A loop glutamate, the second of two in a row, is the most distinctive residue of this site on RelE, the mRNA-degrading endonuclease of the RelBE toxin-antitoxin system. The binder is an antibody Fv. All structures and binding effects here, however plausible, are computed rather than measured.

Target: MSDAFELGTAPPARRAISERLPPDIAAAAVEFITGPLLANPHRVGKALTEELTGVYSARLATNWRILYEIDEINRVVIVLDIRHRSSAYRSR

Starting design: VH: QVQLVQSGAEVKKPGASVKVSCKASGYLSIGSRIHWVRQAPGQGLEWMGWIKPSYGVTNYAQKVQGRVTMTADTSTSTAYMDLRSLRSDDTAVYYCARSEPLGGMDVWGQGTTVTVSS VL: DIVMTQTPLSLSVTPGQPASISCKSSQSVLWFLDMNFLYWYLQKPGQPPQLLIYEASKRASGVPDRFSGSGSGTDFTLKISRVEAEDVGIYYCMQRMQTPSTFGQGTKVEIK

Co-folded model of the target and the binder:
Amino acid sequence: MSDAFELGTAPPARRAISERLPPDIAAAAVEFITGPLLANPHRVGKALTEELTGVYSARLATNWRILYEIDEINRVVIVLDIRHRSSAYRSR
Amino acid sequence: QVQLVQSGAEVKKPGASVKVSCKASGYLSIGSRIHWVRQAPGQGLEWMGWIKPSYGVTNYAQKVQGRVTMTADTSTSTAYMDLRSLRSDDTAVYYCARSEPLGGMDVWGQGTTVTVSS
Amino acid sequence: DIVMTQTPLSLSVTPGQPASISCKSSQSVLWFLDMNFLYWYLQKPGQPPQLLIYEASKRASGVPDRFSGSGSGTDFTLKISRVEAEDVGIYYCMQRMQTPSTFGQGTKVEIK
């Protein structure tokens, strides 16, 4: 039995993977999320501060970020969204 | 689907404490925050802080830090805001509101009037 | 603290005419991932506030499309294309970029 975290996803993350992301980025996201992220969620990303305390950001390639939270009690990583780092790209 | 119902009005003397409850009916996601926002008579809105009910993690406005404690009881789906050492300028309507981690406050309680008078 | 400044503070509008409210922040609210942590709320008489706009320009669920938000960084605008009687109340902008979150002073919108 693995002690790895379980995966949860919020609707924006699911829509990103299924619709919004370029196909190669979506594939990379699934590989990262189901592998390194669940294995080492505290190590693969950086904790955010201020109003985003409790949210983590991990790099997915140079220009993409995976936003997530860690539920230590239930051992769930909740992927919140996957966004391009540039707002100009996101508004296209 | 989510509704927030708050406890009733309170009248307090300076130096006392007040504890306002905010019960969620319906599902709150694990990442939800419950914010507390107050509004003095005839004034605008003032953010006081939030709690993540699932984790008990809090974030307070500096102005009220040291006097406020926000807690949550997940078994009853209820968040609490305890404000101590009350002053007359704490007289306000106190709102609780839910947000998602990156969202705005999209569900609000009905408000709880707290009057602090000698 | 980030100061949010709204103009005008009061607005009387003939029914069916447009309204426009400005919100300026003392610091950029464009932060993590180039997101604008800027929100608009309406507080109708005797009611709690309700969310209208999040991330500067996205309408909350159930908000009519006559409401639109625009702007980035420090300068933001809420527009109502045709004001209706139910739109009366006080409009607040809010930033959620930096603790403490802060609101503008409010803009009271009335029907003339």
């Amino acid at each position: 039995m693995s002690d790895a975290f379980e995966l949860g996803t919020a609707p924006p993350a699911r829509r990103a993977i299924s619709e919004r992301l370029p196909p190669d980025i979506a594939a990379a996201a699934v590989e990262f999320i189901t592998g390194p992220l669940l294995a080492n969620p505290h190590r693969v990303g950086k904790a955010l501060t201020e109003e985003l305390t409790g949210v983590y950001s991990a790099r997915l390639a140079t220009n993409w970020r995976i936003l997530y939270e860690i539920d230590e009690i239930n051992r769930v990583v909740i992927v919140l969204d996957i966004r391009h780092r540039s707002s100009a790209y996101r508004s296209r | 689907q989510v509704q927030l119902v708050q406890s009733g009005a309170e009248v307090k003397k300076p130096g006392a404490s007040v504890k306002v409850s905010c019960k969620a009916s319906g599902y709150l996601s694990i990442g939800s925050r419950i914010h507390w926002v107050r509004q003095a008579p005839g004034q605008g809105l003032e953010w006081m802080g939030w709690i993540k009910p699932s984790y008990g993690v809090t974030n307070y406005a500096q102005k009220v830090q040291g006097r406020v404690t926000m807690t949550a009881d997940t078994s009853t789906s209820t968040a609490y805001m305890d404000l101590r050492s009350l002053r007359s300028d704490d007289t306000a309507v106190y709102y609780c509101a839910r947000s998602e981690p990156l969202g705005g406050m999209d569900v609000w309680g009905q408000g709880t009037t707290v009057t602090v008078s000698s | 603290d980030i100061v949010m400044t709204q103009t005008p503070l009061s607005l009387s509008v003939t029914p069916g005419q447009p309204a426009s409210i400005s919100c300026k922040s003392s610091q950029s609210v464009l932060w993590f991932l180039d997101m604008n942590f800027l929100y608009w709320y309406l507080q109708k008489p005797g009611q709690p506030p309700q969310l209208l706009i999040y991330e500067a320009s996205k309408r909350a669920s159930g908000v009519p499309d006559r409401f639109s938000g625009s702007g980035s960084g420090t300068d933001f605008t809420l527009k109502i294309s045709r004001v209706e009687a139910e739109d009366v109340g006080i409009y607040y902008c809010m930033q959620r970029m930096q603790t403490p979150s802060t609101f503008g002073q409010g803009t009271k919108v009335e029907i003339k």

H: and L: mark the binder's heavy and light chains, and unprefixed residues belong to the target. Numbering runs sequentially along each chain. Each round modifies the reference, the best design so far.

## Round 1: CDR-L1

What does L:F32R do to the starting design? The variant is inferior by the score and is dropped. Neither design can be placed reliably on the target, so contacts offer no explanation.

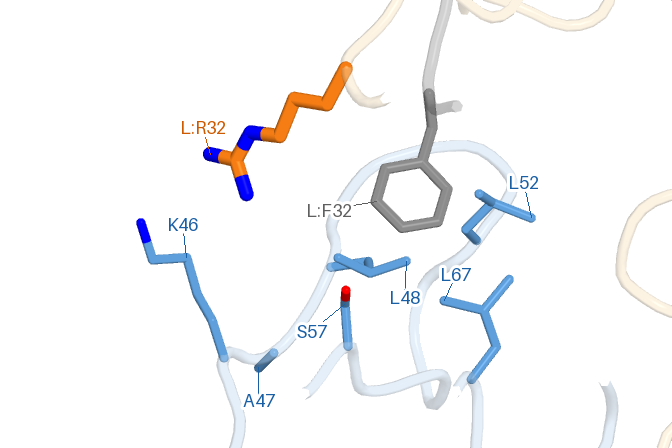
L:F32R near K46, A47, L48, S57 and L67, with the old side chain gray, the new one orange and target residues blue. Here and below, any dashes link polar atoms that lie close in one sampled model; the description keeps to bonds found in a majority of the models.

## Round 2: CDR-H2

How does H:Y55N fare? It is far superior by the score and becomes the reference. The binder now has a well-defined pose, in which H:N55 hydrogen-bonds to D71 and rests against I73. A short amide probably suits this carboxylate better than a bulky ring does.

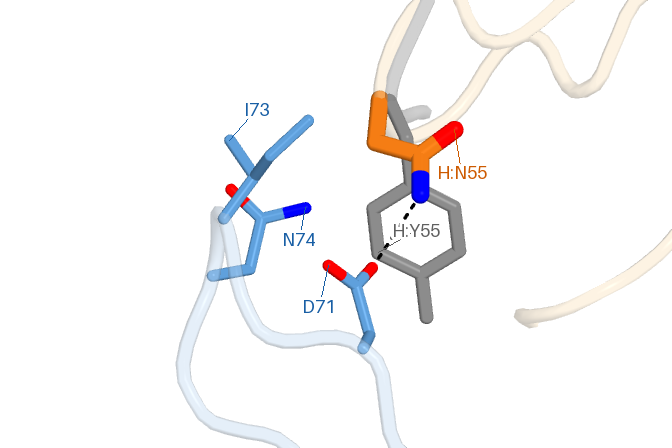
H:Y55N beside D71, I73 and N74, with the earlier binder overlaid on the new pose.

## Round 3: Three light loops

What follows from L:M35H/L:E55Q/L:Q98H? The result is far inferior by the score, with no dependable pose. In the reference, L:M35 lies against R83, L:E55 forms a salt bridge with it, and L:Q98 grazes E51. Neutralizing the partner of R83 may hurt, but that swap is not isolated.

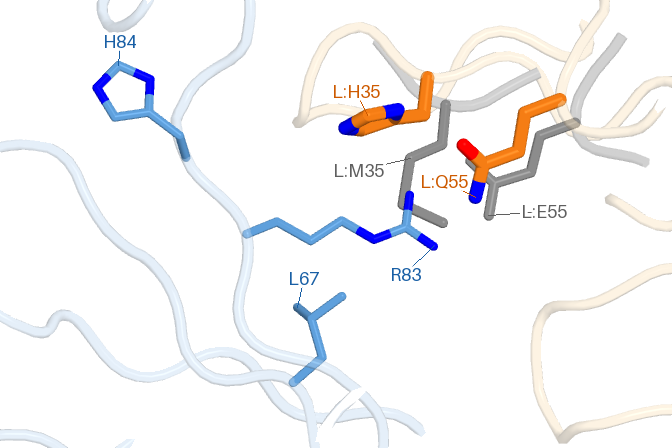
L:M35H/L:E55Q near L67, R83 and H84.

## Round 4: Both first loops

And H:G31D/L:W31N/L:D34G? By the score it is far inferior, and its placement is uncertain. H:G31 and L:D34 only brush the target in the reference, whereas L:W31 covers L48, T49, L52 and V55. Losing that broad ring is the likeliest cause.

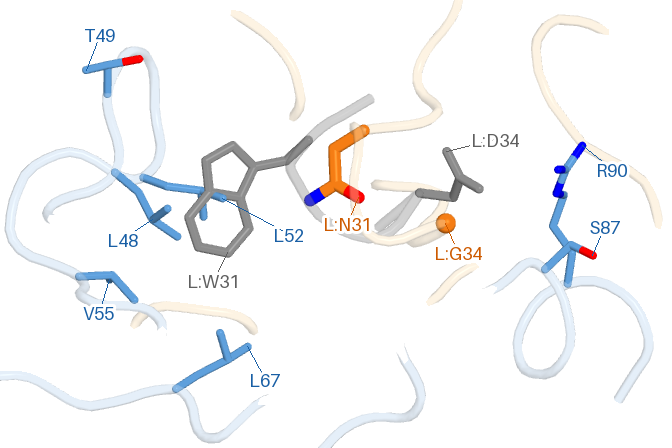
L:W31N/L:D34G with L48, T49, L52, V55, S87 and R90.

## Round 5: Nonpolar replacements

Where does H:I30L/L:W31M/L:D34P land? It too is far inferior by the score, without a reliable pose. H:I30 meets G8 and I78 in the reference. Methionine may be a poor substitute for the flat tryptophan ring, though the leucine or the backbone-restricting proline could also be responsible.

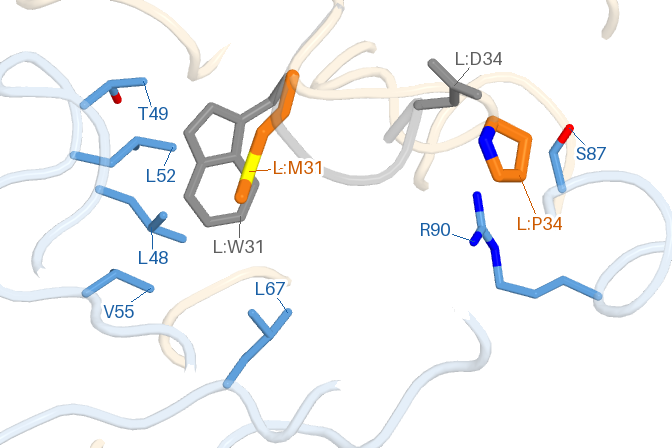
L:W31M/L:D34P overlaid on the earlier pose, near L48, T49, L52, V55, S87 and R90.

## Round 6: Leucine to glutamate

What happens with L:L30E alone? This swap is far inferior by the score. Neither side chain holds a steady target contact, yet L:W31 loses V55, L:F32 loses R65 and H:I30 loses G8. The effect seems indirect, perhaps acting through loop shape.

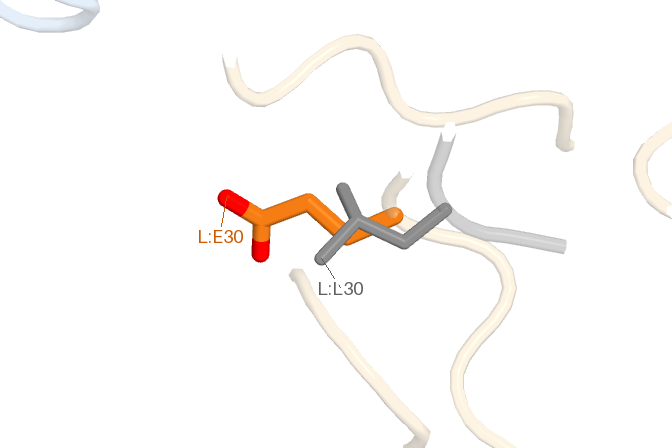
L:L30E, with no target residue near enough to draw.

## Round 7: Two tryptophans

How does H:I30V/H:G31W/L:F32W compare? It is inferior by the score. H:V30 keeps I78 but loses G8, and H:W31 reaches A10, I78 and L80. Where L:F32 contacts L48, S57, R65 and L67, L:W32 meets R65, R85, S86 and Y89. The binder shifts, gaining contacts with E51 but losing hydrogen bonds to D71 and N74, possibly a poor exchange.

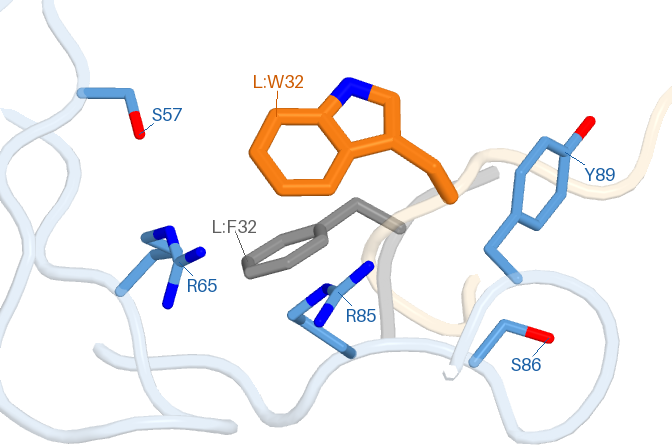
L:F32W near S57, R65, R85, S86 and Y89, with the earlier binder overlaid on the new pose.

## Round 8: Across both chains

What comes of H:L102F/L:F37N/L:K58R? The trio is far inferior by the score. H:F102 adds L52, L67 and D81 to the existing L80 contact, while L:N37 lets go of L52. L:R58 hydrogen-bonds to the R90 backbone but brings two positive charges together. The gains apparently fail to offset the losses, which include L:W31 against V55.

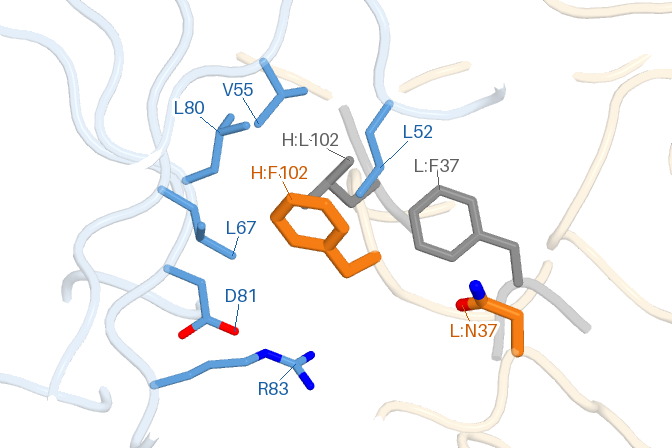
H:L102F/L:F37N among L52, V55, L67, L80, D81 and R83.

## Round 9: Phenylalanine to aspartate

What about L:F32D by itself? By the score, it is inferior. The ring's packing gives way to a backbone hydrogen bond with S86. The binder moves and loses its hydrogen bonds to D71 and N74, which may add to the cost.

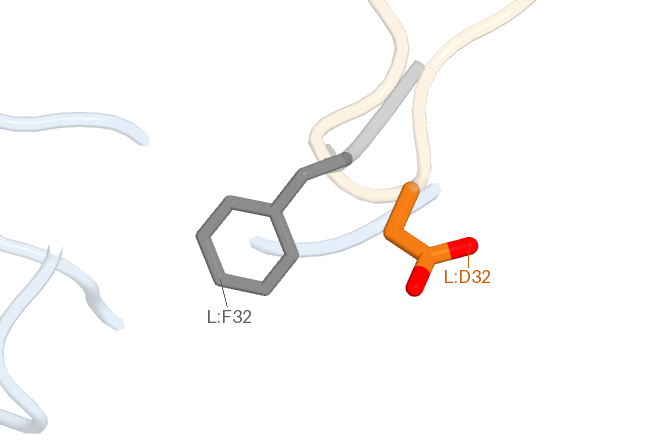
L:F32D, with the earlier binder overlaid on the new pose and no target residue close enough to show.

## Round 10: Polar heavy-chain positions

How does the design respond to H:R33H/H:K52S/H:S54H? It becomes far inferior by the score. The H:R33 salt bridge to E69 disappears, leaving a histidine that skims E51. Neither H:S52 nor H:H54 engages the target steadily, and the shifted pose lacks the bonds to D71 and N74. Removing two positive charges near an acidic strand is a plausible cause.

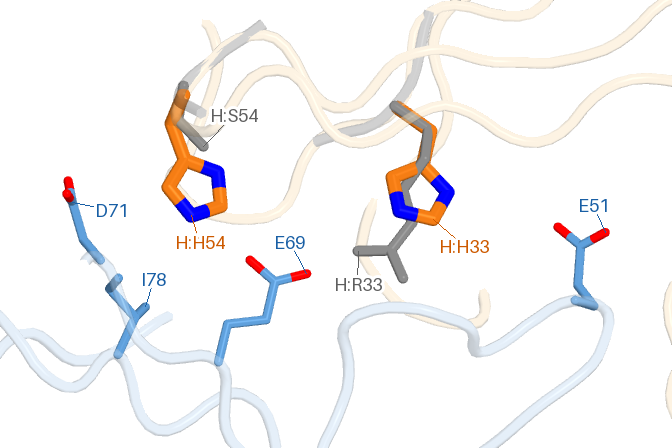
H:R33H/H:S54H near E51, E69, D71 and I78, with the earlier binder overlaid on the new pose.

## Round 11: Three heavy loops

What is the effect of H:G31Y/H:S54H/H:E100F? This variant is inferior by the score. H:Y31 spreads over T9, A10, P11 and I78, and H:H54 preserves the backbone bond to N74. However, H:F100 lacks the glutamate's contact with P11, and H:I30 leaves G8. The contacts single out no cause.

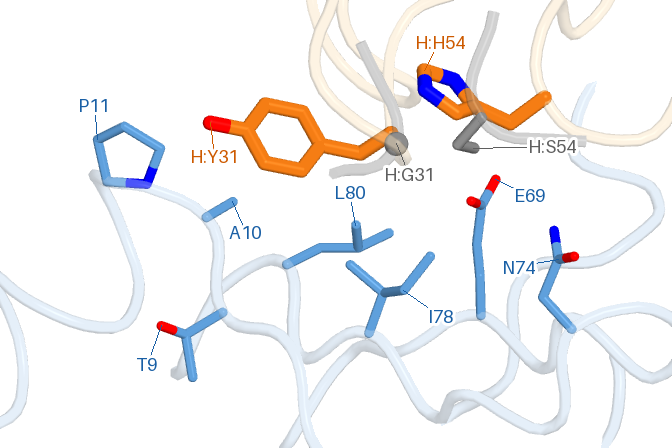
H:G31Y/H:S54H with T9, A10, P11, N74 and I78.

## Round 12: Two rings and an acid

Where does H:I30W/H:N55Y/L:F32E stand? It is inferior to the reference by the score. In a shifted pose, H:W30 lies along the E69 to D71 stretch and hydrogen-bonds to D71. H:Y55 retains only I73, and L:E32 just grazes R65 and R85. Round 2 makes the tyrosine a reasonable suspect.

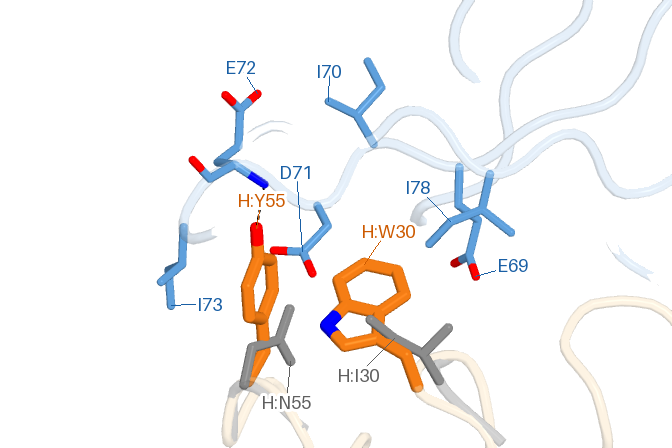
H:I30W/H:N55Y near E69, I70, D71, I73 and I78, with the earlier binder overlaid on the new pose.

## Round 13: Threonine and two acids

What does H:G31T/L:L30E/L:F32D yield? The combination is superior by the score and is carried forward. The pose shifts, H:T31 settles against I78, and L:D32 forms a salt bridge with K46, while L:E30 has no steady partner. H:W50 gains hydrogen bonds to E51, and the bonds to D71 and N74 survive. Both light-chain swaps are inferior alone, so their value seems to depend on context. No single swap can take the credit.

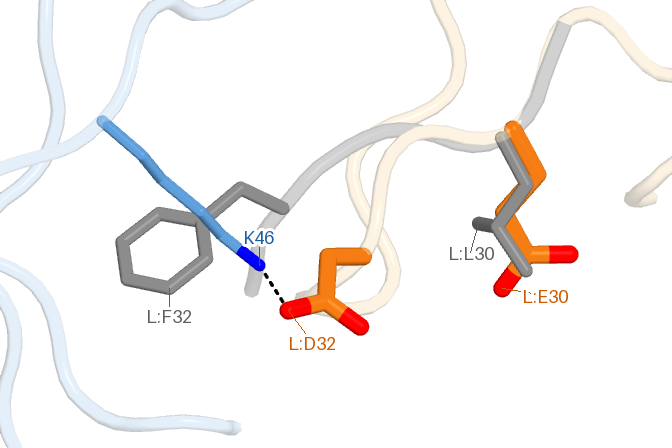
L:L30E/L:F32D with K46, the earlier binder overlaid on the new pose.

## Round 14: CDR-L1 and CDR-L3

How does L:L33D/L:F37M/L:Q98S measure up? It comes out inferior by the score. L:D33 gives up the leucine's contact with R65, and L:M37 keeps L52 but loses L48 and T49. L:S98 gains a hydrogen bond to E50, apparently too little when CDR-H2 also loses its bonds to D71 and N74.

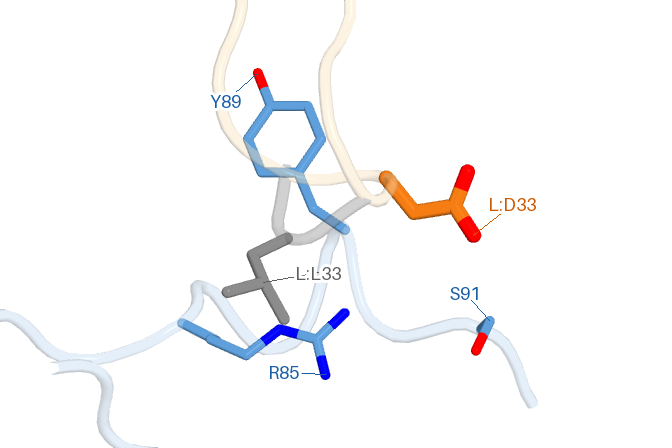
L:L33D near R85, Y89 and S91, with the earlier binder overlaid on the new pose.

## Round 15: Hydroxyls and arginine

And L:L33S/L:K58R/L:R96T? Superior by the score, this set becomes the reference. L:S33 trades packing against R65 for a backbone hydrogen bond to S87, and its neighbours engage R85. L:T96 loses the salt bridge to E51 but still touches it and keeps a backbone bond to T49. L:R58, like the lysine, sits near the positive R83. A better fit of CDR-L1 may explain the gain, though no swap is tested alone.

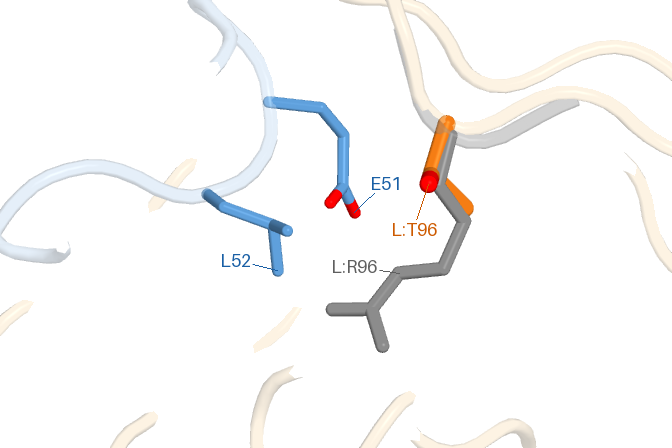
L:R96T beside E51 and L52.

## Round 16: Facing the glutamate loop

What results from L:F37L/L:T96M/L:M97D? By the score, the variant is far inferior. L:L37 holds only L52, and L:M96 loses the backbone bond to T49. L:D97 leaves T49 and pairs its backbone with E51 instead of E50. This rearrangement may spread, since CDR-H2 also loses bonds to D71 and N74.

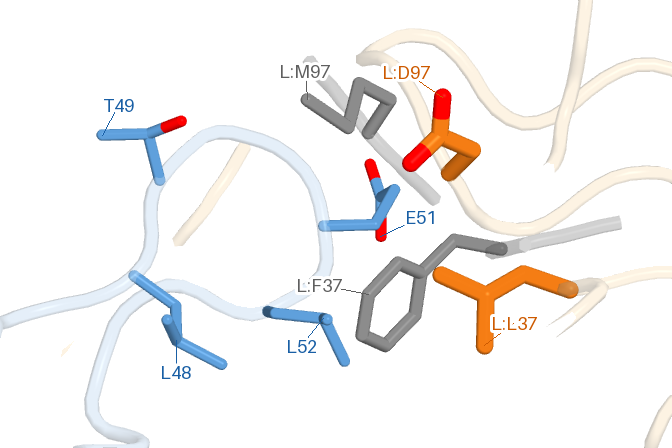
L:F37L/L:M97D with L48, T49, E51 and L52.

## Round 17: Asparagine to isoleucine

What does H:N55I change? It leaves the design inferior by the score. Isoleucine still touches I73, but its side chain cannot hydrogen-bond to D71, and the neighbouring H:S54 bond to N74 goes too. Together with round 2, this suggests that the position suits a small hydrogen-bond donor.

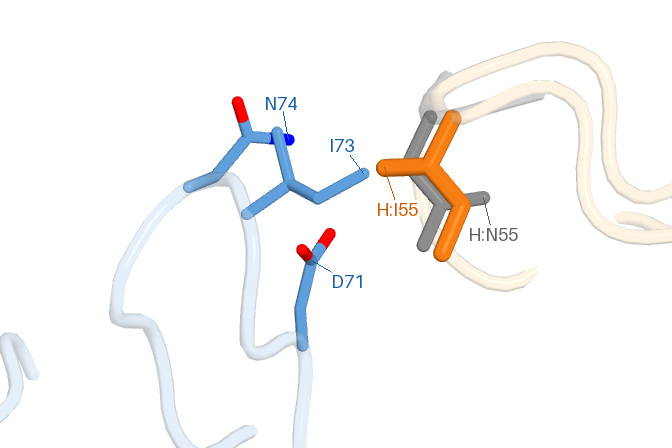
H:N55I beside D71, I73 and N74.

## What the predictions favor

The best design is that of round 15, far superior to the start by the score. It carries H:G31T/H:Y55N and L:L30E/L:F32D/L:L33S/L:K58R/L:R96T.

Final design: VH: QVQLVQSGAEVKKPGASVKVSCKASGYLSITSRIHWVRQAPGQGLEWMGWIKPSNGVTNYAQKVQGRVTMTADTSTSTAYMDLRSLRSDDTAVYYCARSEPLGGMDVWGQGTTVTVSS VL: DIVMTQTPLSLSVTPGQPASISCKSSQSVEWDSDMNFLYWYLQKPGQPPQLLIYEASRRASGVPDRFSGSGSGTDFTLKISRVEAEDVGIYYCMQTMQTPSTFGQGTKVEIK

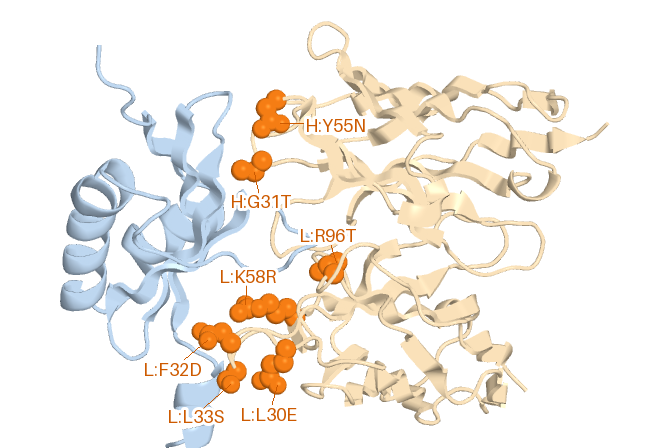
The final complex, with the target pale blue, the binder pale orange and side chains that differ from the start as orange spheres.

The predictions favor hydrogen-bond donors and positive charges opposite the acidic strand. H:N55 against D71 has the clearest support, from single swaps. Nearby, H:R33 pairs with E69, and H:K52 with both E69 and D71. The loop glutamate, E51, takes hydrogen bonds from H:W50 and L:S101, while the CDR-L3 backbone holds T49 and E50.

On the nonpolar surface, they favor aromatic rings at L:W31 and L:F37 around L48, with modest side chains at H:I30, H:T31 and H:L102 facing I78, L80 and L67. Acids suit the basic residues in the final pose: L:D32 pairs with K46, L:E55 with R83 and L:E30 with R90.

Predicted binding suffers with tyrosine or isoleucine in place of H:N55, and when L:L30E or L:F32D is made alone. Evidence from combined swaps also argues against replacing L:W31 or L:F37, removing the charges that face E69 and R83, or adding bulky rings to the heavy-chain loops, even when they bring new contacts.